The target is a GIY-YIG nuclease family protein from Adlercreutzia mucosicola, or possibly one domain of it.

Target sequence: MYVLECVDGSLYTGYAVDVQARLAVHNAGRGAKYTRARLPVSLLAFAEFPTKHDAMHAEYVFKQLTRNEKDALLARASHSSLAEALAELLG

Starting minibinder sequence: SEEAEELLEELKEKNPKAYEEIKIYYKYQYGDDEEAREDFLDKSEEDKAELIKENFSDVKGLTKADIKLMVKAIKAMIKAQ

The two are predicted to dock like this:
Amino acid sequence: MYVLECVDGSLYTGYAVDVQARLAVHNAGRGAKYTRARLPVSLLAFAEFPTKHDAMHAEYVFKQLTRNEKDALLARASHSSLAEALAELLG
Amino acid sequence: SEEAEELLEELKEKNPKAYEEIKIYYKYQYGDDEEAREDFLDKSEEDKAELIKENFSDVKGLTKADIKLMVKAIKAMIKAQ
């Protein structure tokens, strides 16, 4: 799963097997409608998981967080990884 | 929907792993997210295929025909919702 920061400071969360490839697609204007309206976007954080199911579940959980909760989680991820921060939240 | 089920059964015969993975993928990416469903339908057919190819690159034996079938199946599942 990955988190983008859009030009207006808003966040976009997605799932991808290859995050760098998906980032390039977003910035080429071939991504989601949300990001196409808010280019350029930058990779703020990403997390890798052992299975596709785990990655998609982590994305799902992150999307449901409030902006304040997302900001707090991303701030903790700067001292570790986003995967570790999500595990602490779920644990 | 009957169209989505027929497409999924065809996929199962061609690539059983993709059949299992696409059902999980649909649930998480599109099941509860109307904006994501609309966004997928708005993509060009080339961009739809590229997205599916990328997100199933870990599945062995996927052909271009399989990817086209998967795109059709996702479209049918979205339309049935």
């Amino acid at each position: 799963m990955y988190v983008l920061e859009c030009v207006d400071g808003s966040l976009y969360t997605g799932y991808a097997v290859d995050v760098q490839a998906r980032l390039a697609v977003h910035n080429a204007g071939r991504g989601a409608k949300y990001t196409r309206a808010r280019l350029p976007v930058s990779l703020l954080a990403f997390a890798e998981f052992p299975t596709k199911h785990d990655a998609m579940h982590a994305e799902y959980v992150f999307k449901q967080l409030t902006r304040n909760e997302k900001d707090a989680l991303l701030a903790r991820a700067s001292h570790s990884s986003l995967a570790e921060a999500l595990a602490e939240l779920l644990g | 929907s009957e169209e989505a089920e027929e497409l999924l059964e065809e996929l199962k015969e061609k690539n059983p792993k993709a059949y299992e993975e696409i059902k999980i993928y649909y649930k998480y990416q599109y099941g509860d997210d109307e904006e994501a469903r609309e966004d997928f339908l708005d993509k060009s057919e080339e961009d739809k295929a590229e997205l599916i190819k990328e997100n199933f690159s870990d599945v062995k034996g996927l052909t271009k025909a399989d990817i086209k079938l998967m795109v059709k199946a996702i479209k049918a599942m979205i339309k049935a919702q």

Every structure and outcome here is a computational prediction, and none comes from a laboratory measurement.

## Trial 1: E21L

Against the target, E21L makes for a far better predicted binder. In helix 2 of the starting binder, E21 only grazes the target's K52, whereas leucine settles against it. Lysine has a long hydrocarbon stem beneath its charged tip, and covering that stem probably suits leucine. The binder also gains contacts elsewhere: F56 meets K52, while I24 and Y25 meet the target's M56. This variant becomes the parent, the design on which further mutations are made.

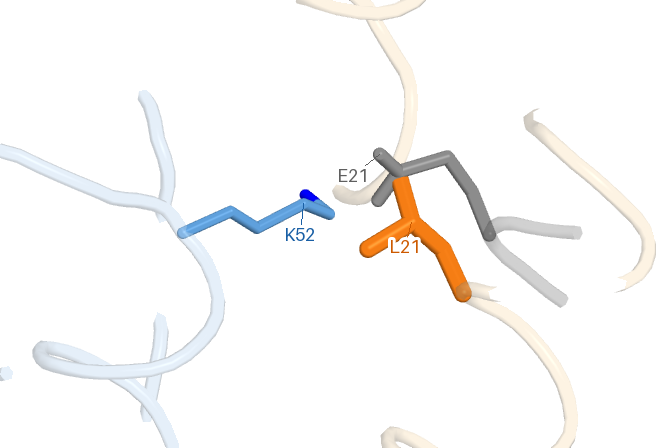
E21L beside the target's K52, with the old side chain in gray, the new one in orange and target residues in blue. Here and below, any dashes link polar atoms that lie close in one sampled model; the text goes by what most predictions agree on, which may be fewer bonds.

## Trial 2: D39T/D47R

D39T/D47R is expected to leave the binder holding the target far less tightly. In the parent, D39 of helix 3 rests against the target's A32 and hydrogen-bonds to the backbone of K33, while D47 of helix 4 forms a salt bridge with the target's R30. The variant cannot be placed reliably. Arginine at 47 would turn an attraction into a repulsion, though threonine at 39 may also contribute. The parent stays.

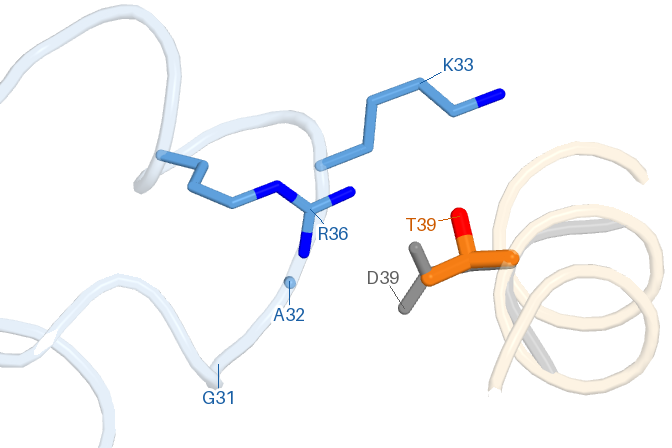
D39T, laid onto the parent's pose, near the target's A32, K33 and R36.

## Trial 3: Y28R/E54R

The predicted affinity of Y28R/E54R comes out far behind the parent's. The binder's Y28, in helix 2, lies across the target's H53, M56, H57 and Y60 and hydrogen-bonds to H53. In helix 4, E54 pairs with the target's R22. No dependable pose emerges for the variant, plausibly because one arginine replaces a broad ring and the other faces a like charge. Both mutations are dropped.

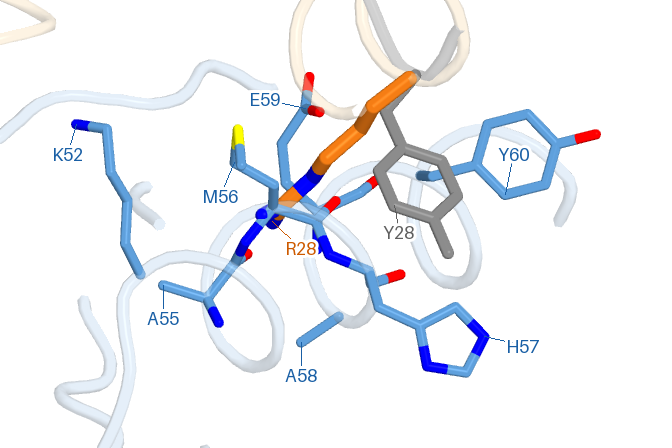
Y28R, laid onto the parent's pose, near the target's M56, H57, E59 and Y60.

## Trial 4: I24V/Y28H

With I24V/Y28H, recognition of the target is predicted to deteriorate sharply. The binder's I24 sits one helical turn from Y28, and both touch the target's H53 and M56. Valine is a carbon shorter than isoleucine, and histidine is smaller and more polar than tyrosine. The variant's position is uncertain, which suggests that shrinking both leaves this patch poorly covered. The parent is kept.

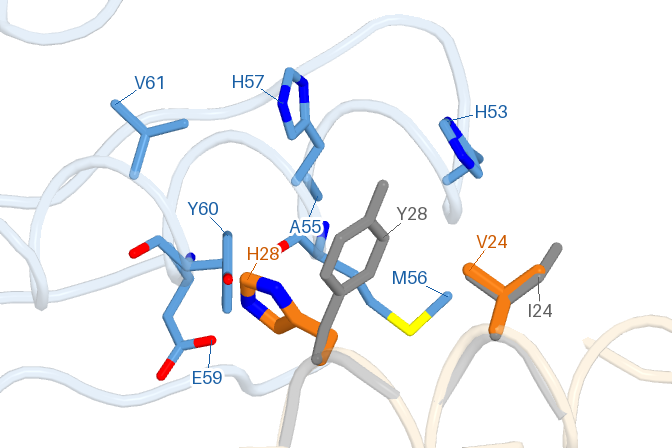
I24V/Y28H, laid onto the parent's pose, near the target's H53, M56, H57 and Y60.

## Trial 5: E54K/N55D

E54K/N55D makes for a much worse binder in the prediction. In the parent's helix 4, E54 bridges to the target's R22, while N55 leans on the target's Y15 and makes a backbone hydrogen bond to K52. The variant finds no convincing placement. Lysine facing arginine is a likely problem, but this pair alone cannot separate it from the effect of aspartate at 55. Neither is carried forward.

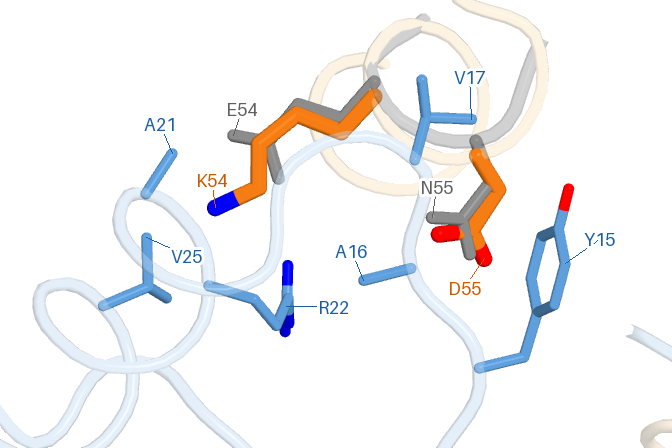
E54K/N55D, laid onto the parent's pose, near the target's Y15, V17 and R22.

## Trial 6: Y28T/N55I

Y28T/N55I probably leaves the binder gripping the target far less tightly, according to the model. The binder now docks differently. T28 makes no consistent contact, and I55 lies against the target's Y60, where N55 had contacted Y15 and K52. Threonine seems too small to cover the surface that tyrosine did, although either mutation could drive the move. The parent stands.

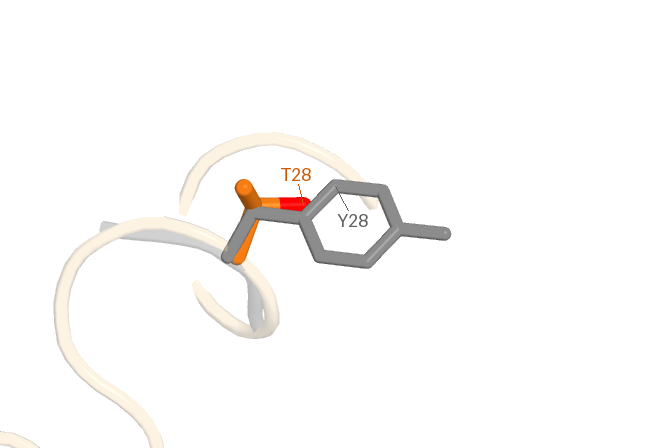
Y28T, with the parent laid onto the new pose and no target residue near enough to draw.

## Trial 7: L21N/D58S

Set against the parent, the computed affinity of L21N/D58S falls far behind. Both positions serve the target's K52: L21 lies along it, and D58, in the loop after helix 4, touches it and pairs with its charge. The variant has no reliable pose. Polar asparagine and short, neutral serine would plausibly weaken the hold on the lysine's stem and tip together. The pair is discarded.

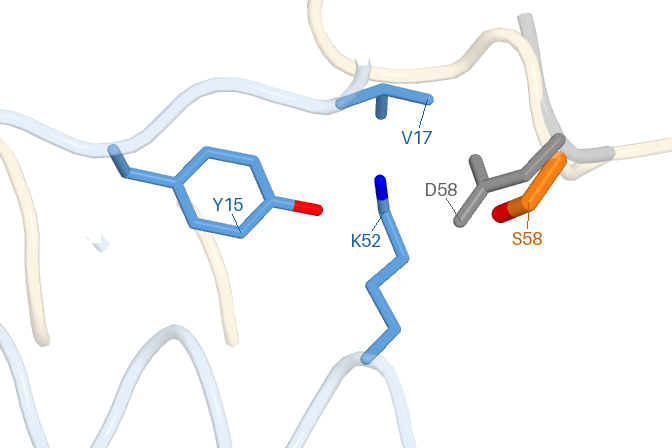
D58S, laid onto the parent's pose, near the target's Y15, V17 and K52.

## Trial 8: Y28L/Q29K

Should Y28L/Q29K be made, predicted recognition of the target worsens greatly. The parent's Q29 hydrogen-bonds to the target's E59, next to the patch under the binder's Y28. Lysine might seem a good partner for glutamate, yet the variant cannot be positioned with confidence. Leucine lacks tyrosine's flat ring and hydroxyl, so that loss could mask whatever lysine offers. The parent is unchanged.

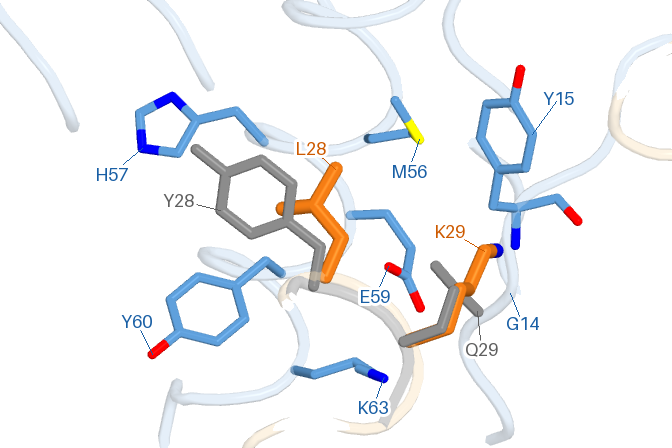
Y28L/Q29K, laid onto the parent's pose, near the target's M56, E59, Y60 and K63.

## Trial 9: N55S/S57D

Against the target, N55S/S57D is modelled as a far worse binder. The parent's N55 contacts the target's Y15 and K52, while S57, in the following loop, just brushes the target's V17. The variant's docking is unresolved. Serine may be too short to lean on Y15, and aspartate would put a charge near a nonpolar valine. Neither mutation is kept.

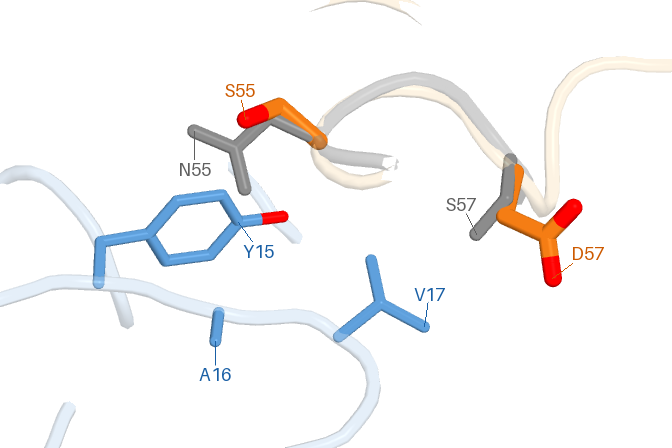
N55S/S57D near the target's Y15, A16 and V17.

## Trial 10: D42Y/F56Q

D42Y/F56Q likely leaves the binder attached much less tightly, by prediction. In the parent, D42 of helix 3 forms a salt bridge with the target's K33, and F56 of helix 4 presses against the target's K52. No trustworthy pose remains. Tyrosine removes the charge at one site and glutamine removes the aromatic surface at the other, and either could be costly. The parent carries on.

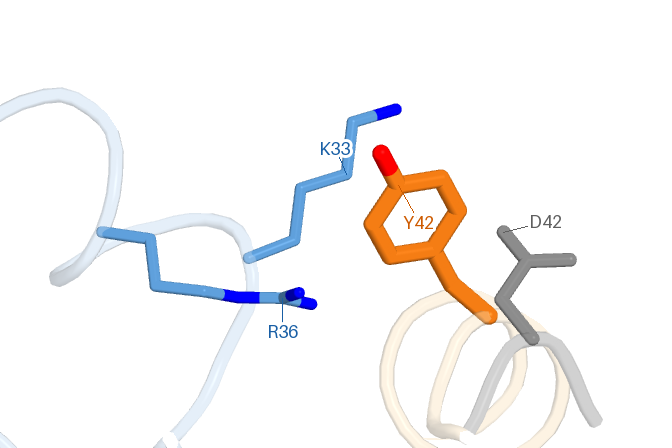
D42Y near the target's K33 and R36.

## Trial 11: L51Y/N55D

The predicted affinity of L51Y/N55D comes out ahead of the parent's. In helix 4, L51 hardly reaches the target's R22, but tyrosine lies against it and hydrogen-bonds to it. D55 keeps asparagine's contacts with the target's Y15 and K52 and adds a salt bridge to R22. The binder's K43 also loses its close approach to that arginine and gains a hydrogen bond to the backbone of the target's R30.

An aromatic ring and a carboxylate both suit arginine's flat, positive end, so the credit may be shared. Since N55D also appeared in trial 5, E54K now looks the likelier cause of that loss. This variant becomes the parent.

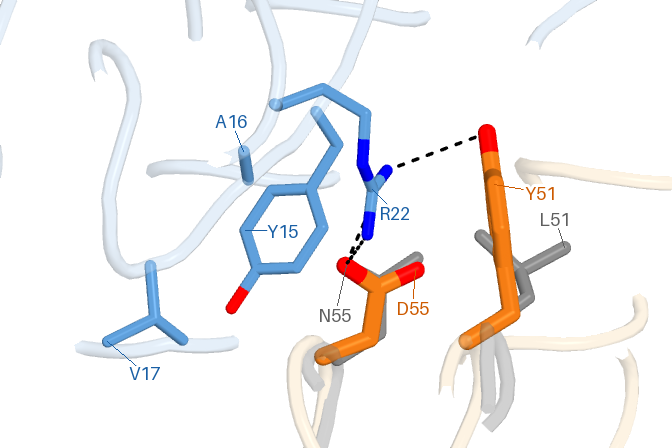
L51Y/N55D near the target's Y15, V17 and R22.

## Trial 12: D32L/D39W

Once D32L/D39W is made, recognition of the target is expected to decline steeply. The parent's D32, in the loop after helix 2, hydrogen-bonds to the target's Y60, while D39 fits against the target's A32 and K33 and bonds to the K33 backbone. The model cannot settle on a placement. Leucine's side chain cannot hydrogen-bond, and tryptophan may be too bulky so near the target's main chain. Both are dropped.

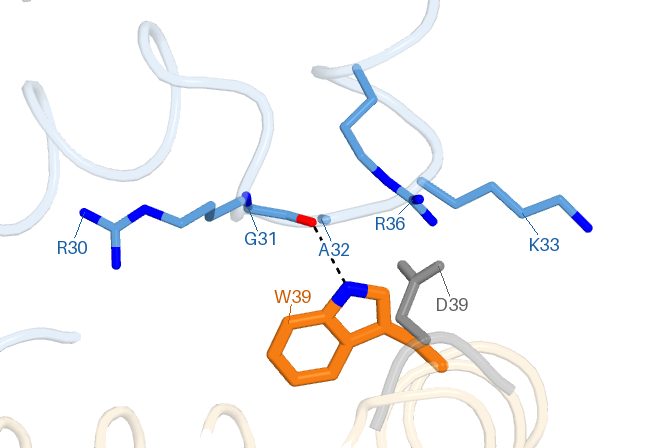
D39W near the target's G31, A32, K33 and R36.

## Trial 13: L21I/D47E

L21I/D47E makes for a far poorer predicted binder. I21 still meets the target's K52, but the binder's F56 no longer does. E47 only skims the target's R30, where D47 formed a salt bridge. Both swaps preserve chemical character, so geometry is the likely issue: isoleucine branches closer to the backbone, and glutamate carries its charge one carbon farther out. The parent is retained.

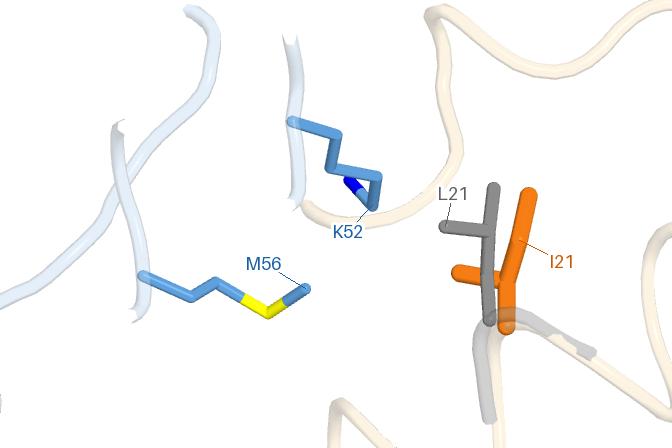
L21I near the target's K52 and M56.

## Trial 14: Y28L/D47E

Y28L/D47E is predicted to leave the binder far more loosely bound. In this parent, Y28 covers the target's M56, H57 and Y60, and D47 pairs with the target's R30. The variant lacks a credible pose. Each mutation has already appeared in another losing pair, which casts suspicion on both the lost ring and the longer acid without isolating either. Neither goes forward.

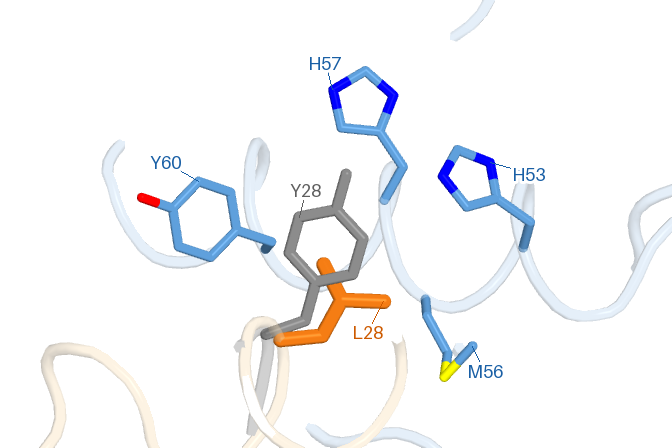
Y28L, laid onto the parent's pose, near the target's H53, M56, H57 and Y60.

## Trial 15: Y28P/D55E

In modelled affinity, Y28P/D55E trails the parent by a wide margin, and its position on the target is uncertain. Proline removes the ring that covers the target's M56, H57 and Y60, and may distort helix 2 because it lacks a backbone NH. Glutamate keeps the charge of the binder's D55, but may be too long to fit against the target's Y15 while pairing with R22. The parent stays.

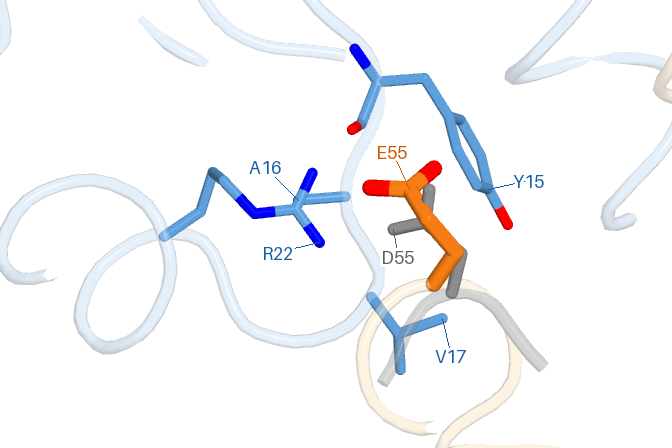
D55E, laid onto the parent's pose, near the target's Y15, V17 and R22.

## Trial 16: K43F/A49L

With K43F/A49L, recognition of the target is predicted to improve. The parent's K43, in the loop before helix 4, hydrogen-bonds to the backbone of the target's R30 and G31. Phenylalanine gives up those bonds and rests on G31, while the binder's D39 gains a salt bridge to the target's K33.

Glycine leaves backbone exposed for a ring to cover, and removing a lysine may also help beside this positive loop. Position 49, in helix 4, makes no consistent target contact as alanine or leucine, so contacts cannot explain any part it plays. Both mutations enter the parent.

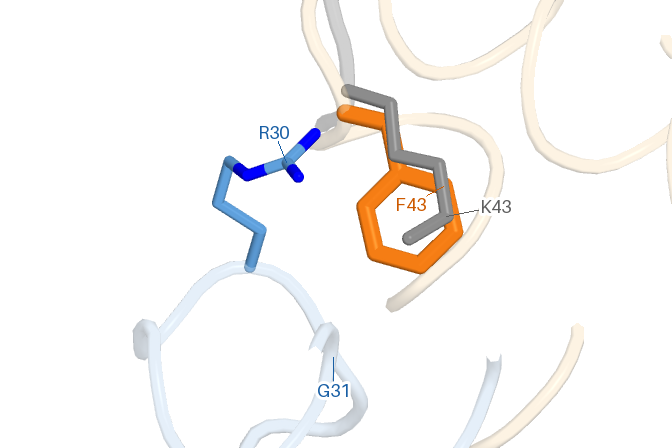
K43F near the target's R30 and G31.

## Trial 17: D39N/Y51S

Against the target, D39N/Y51S makes for a much weaker predicted binder. N39 still touches the target's A32 and bonds to the K33 backbone, but being neutral it loses the salt bridge. S51 scarcely reaches the target's R22, which tyrosine both covered and hydrogen-bonded. A new contact between the binder's E35 and the target's Y34 apparently cannot compensate. The parent is kept.

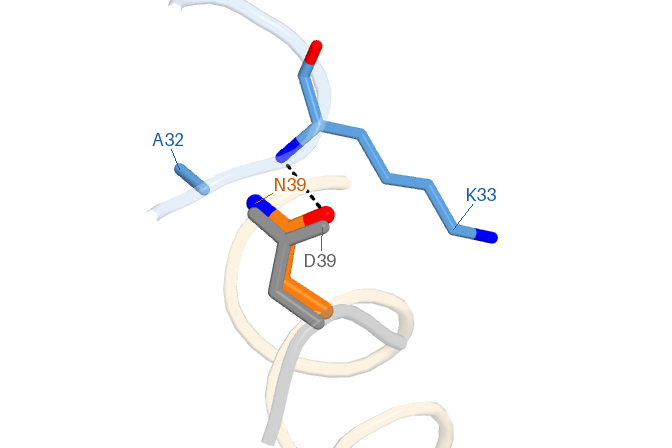
D39N near the target's A32 and K33.

## What this target wants

The best design comes from trial 16 and carries E21L/K43F/A49L/L51Y/N55D. It is predicted to bind far better than the starting design, with a confidently modelled interface.

Final sequence: SEEAEELLEELKEKNPKAYELIKIYYKYQYGDDEEAREDFLDFSEEDKLEYIKEDFSDVKGLTKADIKLMVKAIKAMIKAQ

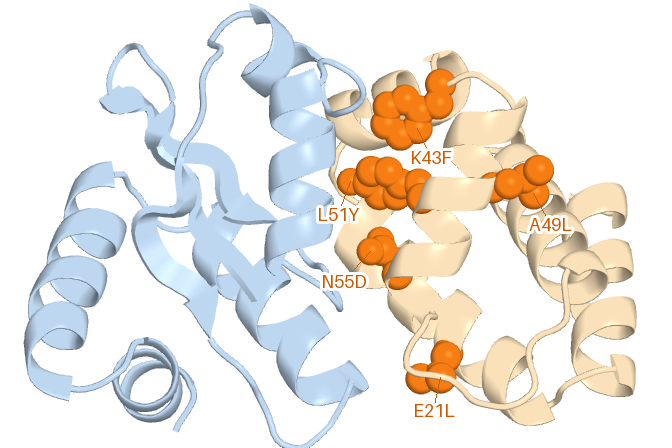
The whole final complex, with the target in pale blue, the binder in pale orange and side chains that differ from the start as orange spheres.

The predictions favor nonpolar cover along the target helix running from K52 to Y60. The binder's L21, F56 and V59 surround K52, with D58 meeting its charge, and leucine at 21 is the only gain isolated by a single mutation. The binder's I24, Y25 and especially Y28 cover the neighboring patch. Every replacement of Y28 fares much worse, though always alongside a second mutation. Nearby, the binder's Q29, D32 and D33 supply polar partners for the target's E59, Y60 and K63.

Along the target's positive loop, the predictions favor acids: binder D39 and D42 for K33, and D47 and E50 for R30, with an aromatic ring at 43 over G31. For the target's R22 they favor tyrosine at 51 and aspartate at 55, while the binder's E54 ends up bonded to the backbone of the target's D18.

They disfavor positive charges facing the target's arginines, neutralizing the acids that meet its lysines, and shrinking the contacting aromatic side chains. Even conservative swaps at 21, 47 and 55 appear in losing pairs, so length and shape seem to matter along with charge.